The target was a transcriptional regulator from Bacillaceae that contains an XRE-family helix-turn-helix domain; the sequence used may cover only part of the protein. The binder was a nanobody.

Target sequence: MNNLGERIKRIRLSKDISTEQLAILAGVNQSTISRIESNVRSTTIETLFKICEALEVTIVDLFEDNKNLPPDLLNLIITAKKLSPQQRKKITEMIESFIN

Starting nanobody: QVQLQESGGGLVQAGGSLRLSCAASGSTSRIFRMDWDRQAPGKQRELVATISSEGGTLYADSVKGRFTISRDNAKNTVYLQMNSLKPEDTAVYYCNARARDPGGYIYRYWGQGTQVTVSS

Computed backbone of the complex, before any changes:
């Protein structure tokens, strides 16, 4: 079971940042950080984004605990993020043609 | 690319003040944090002050109450007001910026550094 609050706490501790320091950088109350780390509750995606910036990680890093994507798949994802939606649709169609 | 240019360093008597500036140019819209670091001869580079995109500021204990980091978003410039300077504040002061690229990766850009010398 993936625990988002525990993931945030682990990242924060690895960077030697206190809950107070994280709250200051993210522009939120320290109690907000403590609540999130202890139990992921109803919180806005905006707040999570501010925490990610403060911790210098991506939103994906919060959700993919212990996941180890193969380097070639990771590179494909990173490259595809640089494409337009229309370009990505065409790439998806091409990939589907290989599968079938 | 982000380029950083520091200014305002120099020689000052103990107890005096200096104001450092760091002007950012280039792809500045993705900068989410700017720091001042310093490195004294024979010592490790250390964080002095940081300012986040949310306006939060953090300081090293050794400068708290004496130094103030601030920014002017219109000029893409960060300042370090240094008051009550001590000889131990003598160091090269570096500005650095953290920016996120479109793929979400974080890059750190450094200025060239500016010398601050505090005489006793």
């Amino acid at each position: 079971m993936n625990n988002l609050g525990e993931r945030i706490k682990r990242i924060r501790l690895s960077k030697d940042i206190s809950t107070e320091q994280l709250a200051i950088l993210a522009g939120v109350n320290q109690s907000t950080i403590s609540r999130i780390e202890s139990n992921v509750r109803s919180t806005t995606i905006e707040t999570l984004f501010k925490i990610c910036e403060a911790l210098e990680v991506t939103i994906v890093d919060l959700f993919e605990d212990n996941k180890n994507l193969p380097p070639d798949l990771l590179n494909l994802i990173i490259t595809a993020k640089k494409l337009s939606p229309q370009q990505r649709k065409k790439i998806t169609e091409m990939i589907e043609s290989f599968i079938n | 690319q982000v380029q950083l240019q520091e200014s305002g360093g120099g020689l000052v008597q103990a107890g005096g003040s200096l104001r450092l500036s760091c002007a950012a140019s280039g792809s500045t819209s993705r900068i989410f944090r700017m720091d001042w670091d310093r490195q004294a001869p024979g010592k490790q580079r250390e964080l002095v002050a940081t300012i986040s995109s949310e306006g939060g500021t953090l300081y090293a204990d050794s400068v708290k109450g004496r130094f103030t980091i601030s920014r002017d978003n219109a000029k893409n410039t960060v300042y370090l007001q240094m008051n009550s300077l001590k000889p131990e504040d003598t160091a090269v002061y570096y500005c650095n910026a953290r920016a996120r690229d479109p793929g979400g990766y974080i890059y750190r850009y450094w200025g060239q550094g500016t010398q601050v010398t505090v005489s006793s």

The site on the target comprised helical residues Gln21, Ile24, Leu25, Ala26, Lys50, Cys52, Glu53 and Ala54, with loop residues Gly27, Glu56, Val57 and Thr58. Numbering runs sequentially along each chain and follows no antibody scheme. Every structure and binding outcome here was computed, not measured. Each mutant carried swaps in the nanobody and was compared with the incumbent, the best design up to that point.

## Mutant 1: E54D, L58F

In simulations, the E54D/L58F mutant was predicted to bind less favorably than the incumbent, the starting nanobody. In CDR2, Glu54 had rested against the target's Ala26, Gly27 and Lys50, forming a salt bridge with the lysine, while Leu58 lay against the target's Gln21, Ile24 and Leu25. Aspartate has less reach and phenylalanine more bulk, but with no reliable pose, neither could be singled out.

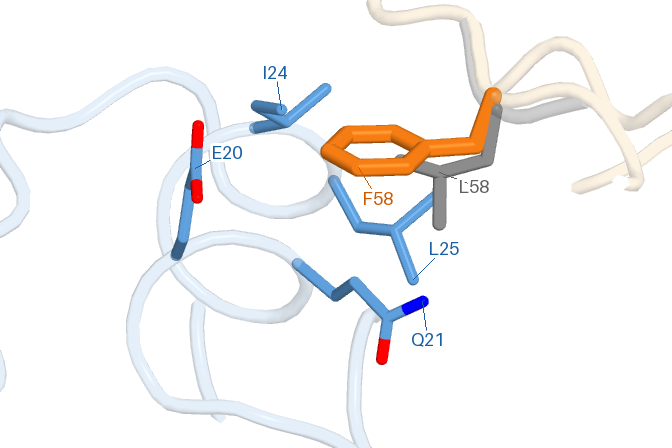
L58F overlaid on the earlier pose near target Gln21, Ile24 and Leu25, with the old side chain gray, the new one orange and target residues blue. In every panel, a dashed line is a polar contact in that particular model; the text follows the consensus of the predictions, so the two can differ.

## Mutant 2: R33L, L58Y

The R33L/L58Y mutant's predicted binding underperformed the incumbent's, and its placement was uncertain. Arg33 in CDR1 had touched the target's Leu25, hydrogen-bonded to its Ala54 backbone and formed a salt bridge with its Glu56. A leucine side chain can supply neither polar interaction, and tyrosine may also have crowded the space that binder Leu58 had filled.

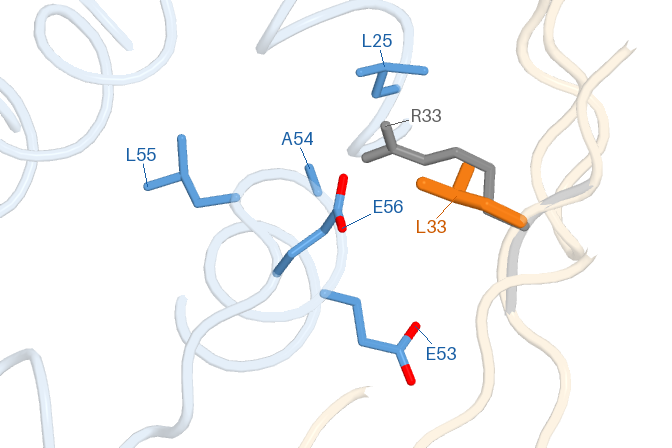
R33L overlaid on the earlier pose near target Leu25, Ala54 and Glu56.

## Mutant 3: R33L, L58F

The R33L/L58F mutant's modelled engagement with the target likely faded relative to the incumbent's. Again no dependable pose emerged. Omitting tyrosine's hydroxyl at binder position 58 brought no rescue, though the missing Arg33 salt bridge to the target's Glu56 could have masked any difference between the rings.

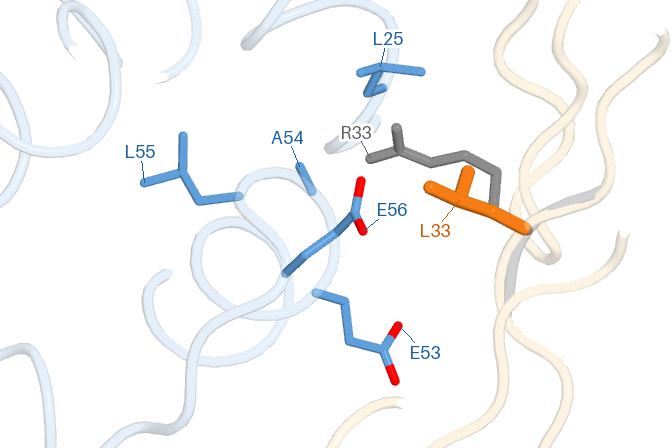
R33L set onto the earlier pose beside target Leu25, Ala54 and Glu56.

## Mutant 4: E54L, Y105R

With E54L and Y105R, predicted binding came out weaker than for the incumbent. Leucine removed the charge that had paired with the target's Lys50, whereas Tyr105 in CDR3 had made no consistent contact. That made position 54 the more obvious suspect, but the mutant could not be placed well enough to check.

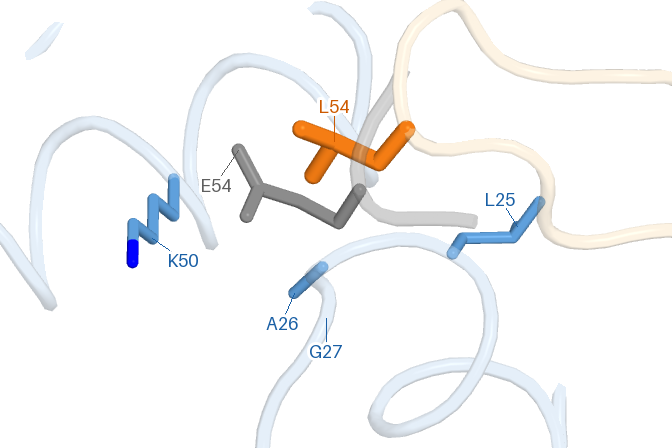
E54L beside target Ala26, Gly27 and Lys50.

## Mutant 5: S53R, R98K

When S53R and R98K were introduced, predicted binding improved greatly, and this mutant became the incumbent. In CDR2, Ser53 had hydrogen-bonded to the target's Glu53; arginine made a salt bridge there instead. In CDR3, Lys98 preserved the packing and salt bridge that Arg98 had made with the target's Glu56.

Both acidic residues now had positive partners, a plausible source of the gain, although neither swap was tested alone. The gain came even though binder Asp35 now sat near the like-charged target Glu56 and binder Glu54 no longer formed its salt bridge with target Lys50.

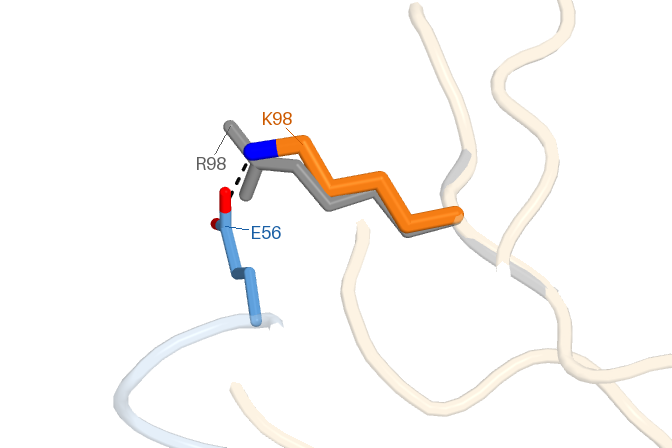
R98K at target Glu56, with the old binder overlaid on the new pose.

## Mutant 6: R33V, E54D

In simulations, the R33V/E54D mutant was predicted to bind far less favorably than the incumbent and had no trustworthy pose. Short, nonpolar valine could not reproduce Arg33's bonds to the target's Ala54 backbone and Glu56. Aspartate may additionally have fallen short of the target's Ala26, Gly27 and Lys50, against which binder Glu54 had still rested.

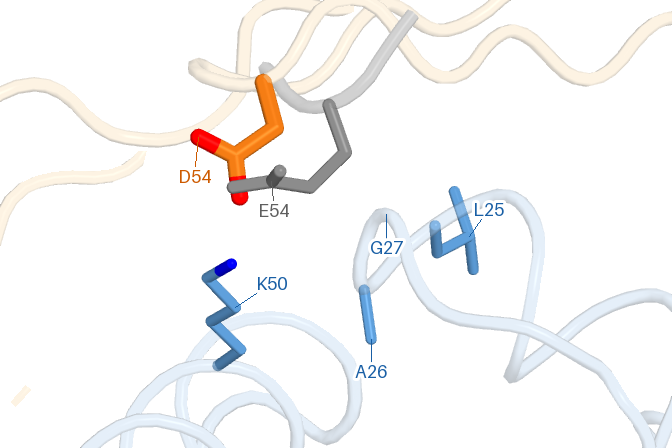
E54D near target Ala26, Gly27 and Lys50.

## Mutant 7: R33L, R53S

The R33L/R53S mutant underperformed the incumbent in predicted binding. Binder Leu33 still touched the target's Glu56, but the salt bridge, the hydrogen bond to target Ala54 and the contact with target Leu25 were gone. Binder Ser53 returned to a hydrogen bond with target Glu53. The decline probably reflected the loss of charge pairing at one or both glutamates.

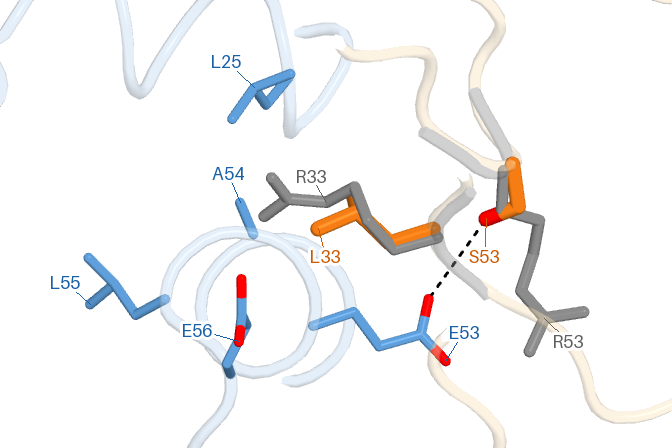
R33L and R53S with target Leu25, Glu53, Ala54 and Glu56.

## Mutant 8: S52I, E54L

The S52I/E54L mutant's engagement likely faded sharply from the incumbent's, with the prediction settling on no clear pose. Ser52 in CDR2 had nestled against the target's Leu25 and hydrogen-bonded to its backbone. Isoleucine lacks the hydroxyl and needs more room. Leucine at binder position 54 also put a nonpolar group beside the target's charged Lys50, so either swap could have mattered.

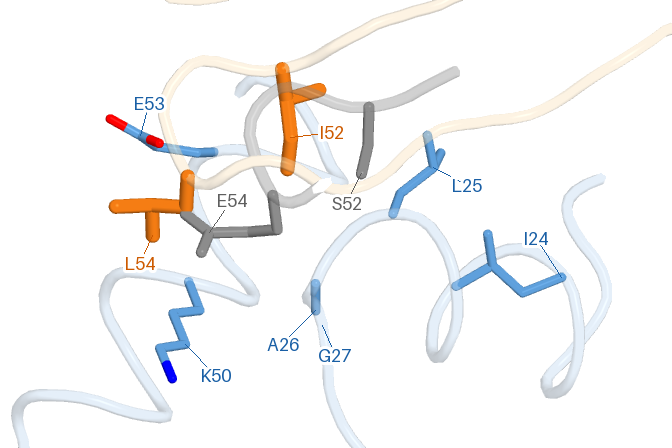
S52I and E54L near target Leu25, Ala26, Gly27 and Lys50.

## Mutant 9: R100Y, Y105E

With R100Y and Y105E, computed binding came out stronger than for the incumbent, and both swaps were carried forward. Arg100 in CDR3 had by then only grazed the target's Glu53, Val57 and Thr58. Tyrosine lay against that Glu53 and hydrogen-bonded to the Val57 backbone. Binder Arg53 also gained packing against target Glu53, although binder Glu54 now sat near that same negative charge.

Binder position 105 merely brushed target Thr58 before and after. The contacts therefore pointed toward the new tyrosine, whose ring offers both a flat surface and a hydroxyl, but its share was not isolated.

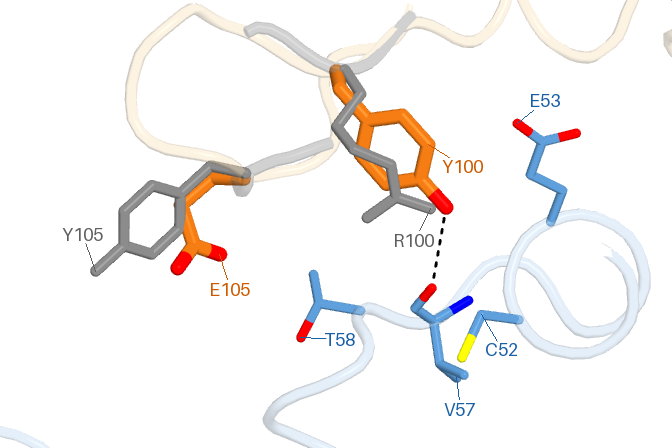
R100Y and Y105E near target Glu53, Val57 and Thr58, with the old binder overlaid on the new pose.

## Mutant 10: R53K, K98R

When R53K and K98R were introduced, predicted binding weakened greatly against the incumbent. The nanobody adopted a different pose. Its Lys53 kept no consistent contact, and its Arg98 paired with the target's Glu53, whereas Lys98 had paired with Glu56. Net charge was unchanged, suggesting that the reach and shape of each positive group mattered: arginine's broad guanidinium and lysine's compact amine are not always interchangeable.

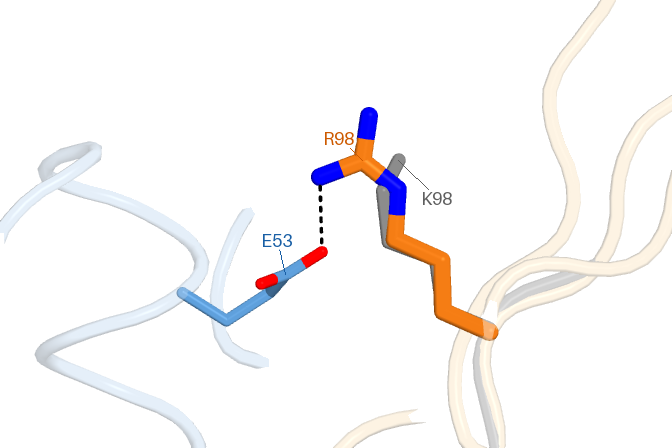
K98R at target Glu53, with the old binder overlaid on the new pose.

## Mutant 11: G56W, L58W

In simulations, the G56W/L58W mutant was expected to bind much less favorably than the incumbent. In CDR2, Gly56 had just skimmed the target's Ile24 and Leu25, and Leu58 already covered those residues and Gln21. Two tryptophans may have overfilled this patch, and replacing glycine may have strained the loop. No reliable pose was available to distinguish these ideas.

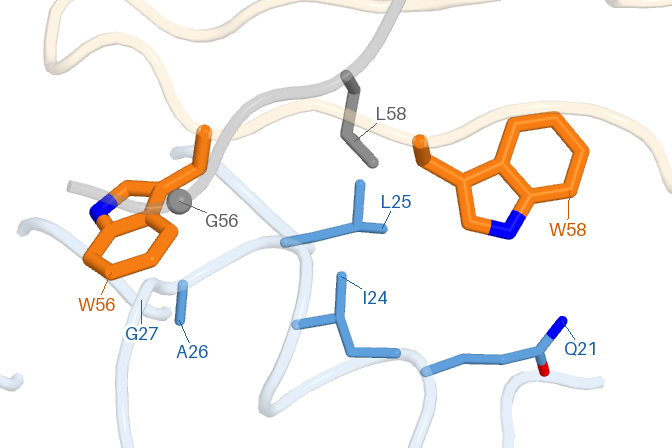
G56W and L58W near target Gln21, Ile24 and Leu25.

## Mutant 12: S52D, G56L

The S52D/G56L mutant's predicted binding fell far below the incumbent's, and its position was unresolved. Aspartate ordinarily cannot donate a hydrogen bond as binder Ser52 could to the target's Leu25 backbone, and its charge would be costly to bury. Leucine at binder position 56 again added bulk where glycine had no side chain.

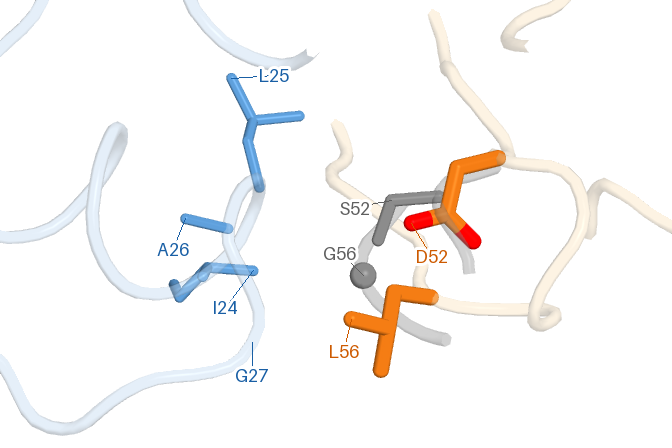
S52D and G56L near target Ile24, Leu25 and Ala26.

## Mutant 13: S52Y, I106V

The S52Y/I106V mutant's modelled engagement likely dropped far below the incumbent's, leaving no credible pose. Tyrosine retains a hydroxyl but probably holds it too far out to mimic binder Ser52 at the target's Leu25. Valine trimmed Ile106 in CDR3, which had lain along the target's Glu56, Val57 and Thr58.

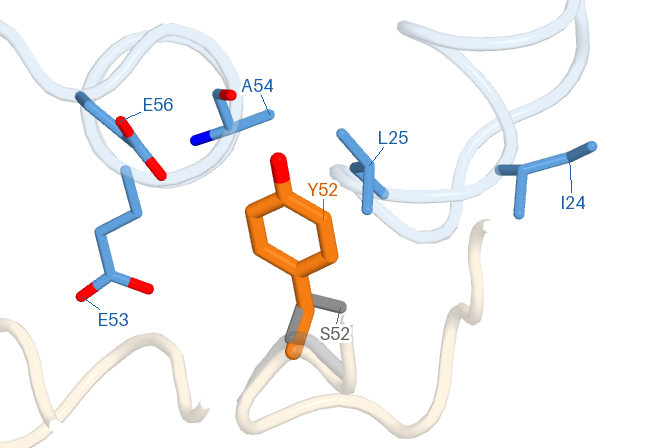
S52Y overlaid on the earlier pose near target Ile24, Leu25 and Ala54.

## Mutant 14: R33L, T57G

With R33L and T57G, predicted binding came out weaker than for the incumbent. Binder Leu33 again kept only its packing against the target's Glu56, while CDR2 position 57 lightly touched target Ile24 as either threonine or glycine. Binder Asp35 was no longer close to target Glu56, but any relief was apparently insufficient. Losing Arg33's polar bonds seemed the likelier cause, though glycine could also have loosened the loop.

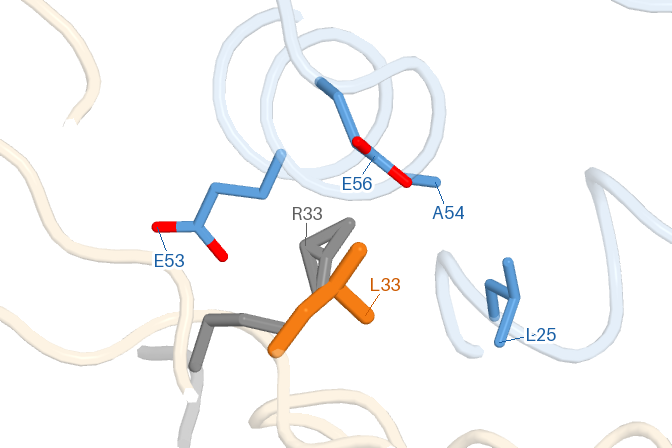
R33L beside target Leu25, Ala54 and Glu56.

## Mutant 15: I106V, R108Q

When I106V and R108Q were introduced, predicted binding was essentially unchanged, and the incumbent stayed. Binder Val106 held on to the target's Val57 but lost Glu56 and Thr58. In CDR3, Gln108 grazed target Lys82, where Arg108 had made no lasting contact. Binder Glu54 regained its salt bridge with target Lys50, perhaps offsetting the lost packing. Valine's acceptability here suggested that S52Y was the main liability in mutant 13.

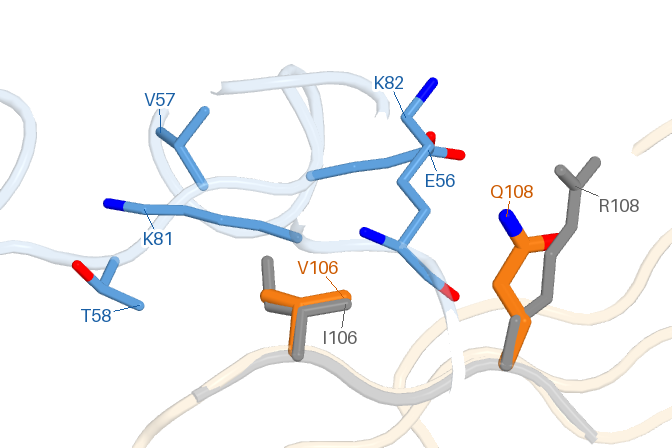
I106V and R108Q with target Glu56, Val57, Thr58 and Lys82, the old binder overlaid on the new pose.

## Mutant 16: E105M, I106R

In simulations, the E105M/I106R mutant was predicted to bind less favorably than the incumbent. Binder Met105 lost the faint contact with the target's Thr58. Binder Arg106 lay against target Glu56 and Val57, but left Thr58 and formed no salt bridge. Binder Tyr100 shifted its hydrogen bond from the target's Val57 backbone to its Glu53. This CDR3 rearrangement may have been the cost, even though binder Asp35 no longer sat near target Glu56.

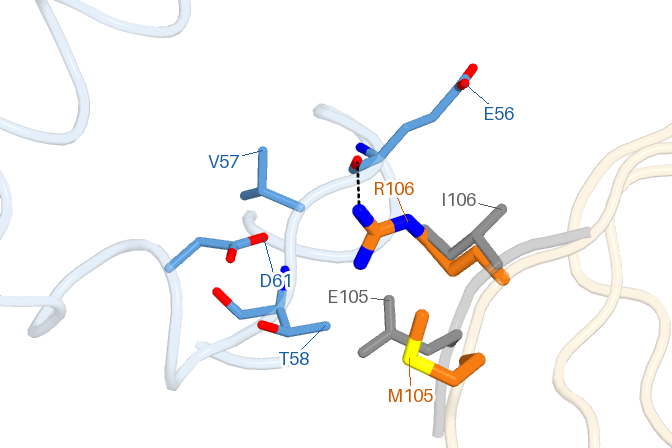
E105M and I106R near target Glu56, Val57 and Thr58, with the old binder overlaid on the new pose.

## Mutant 17: R33K, R53S

The R33K/R53S mutant's predicted binding underperformed the incumbent's by a wide margin, and the pose changed. Binder Lys33 touched the target's Leu25 and hydrogen-bonded to its backbone, abandoning Ala54 and Glu56. Binder Ser53 only brushed target Gly27. Both arginine salt bridges were gone, and keeping a positive charge at position 33 did not preserve the arrangement.

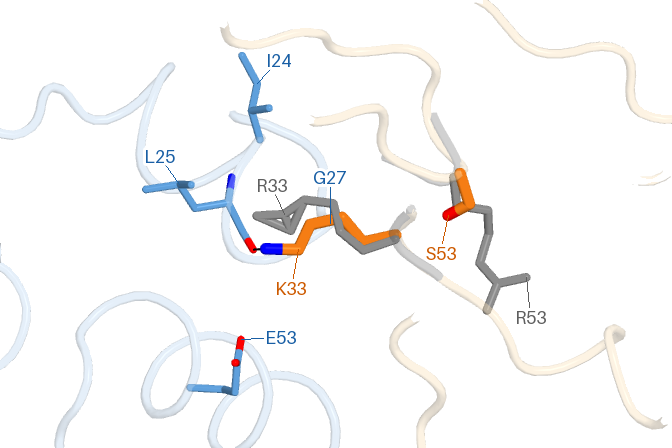
R33K and R53S near target Leu25, Gly27 and Glu53, with the old binder overlaid on the new pose.

## What the predictions favored

The best design was mutant 9, carrying S53R, R98K, R100Y and Y105E. Its modelled interface was confident, and it was predicted to bind far better than the starting nanobody.

Final nanobody: QVQLQESGGGLVQAGGSLRLSCAASGSTSRIFRMDWDRQAPGKQRELVATISREGGTLYADSVKGRFTISRDNAKNTVYLQMNSLKPEDTAVYYCNAKAYDPGGEIYRYWGQGTQVTVSS

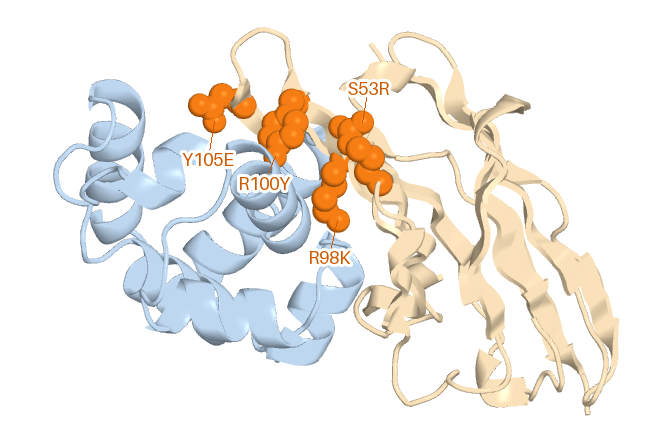
The final complex, with the target pale blue, the binder pale orange and side chains that differ from the start as orange spheres.

The predictions favored well-placed positive side chains against the target's acidic pair: binder Arg53 at Glu53, and binder Arg33 and Lys98 at Glu56, with Arg33 also bonding to the target's Ala54 backbone. Aromatic packing accompanied these charges. Binder Phe32 lay against both glutamates, and Tyr100 combined packing on target Glu53 with a hydrogen bond to the target's Val57 backbone. Binder position 106 suited a branched aliphatic residue, either isoleucine or valine.

Around the target's Gln21 to Gly27, the predictions favored the original CDR2 residues: a small hydrogen-bonding Ser52, Glu54 reaching toward target Lys50, Gly56, and a modestly sized Leu58. Because every swap came paired with another, these preferences remained inferences. The changes to avoid, by these predictions, were replacing Arg33 or Arg53 even with lysine, enlarging or charging position 52, shortening or neutralizing Glu54, and adding bulk at positions 56 and 58.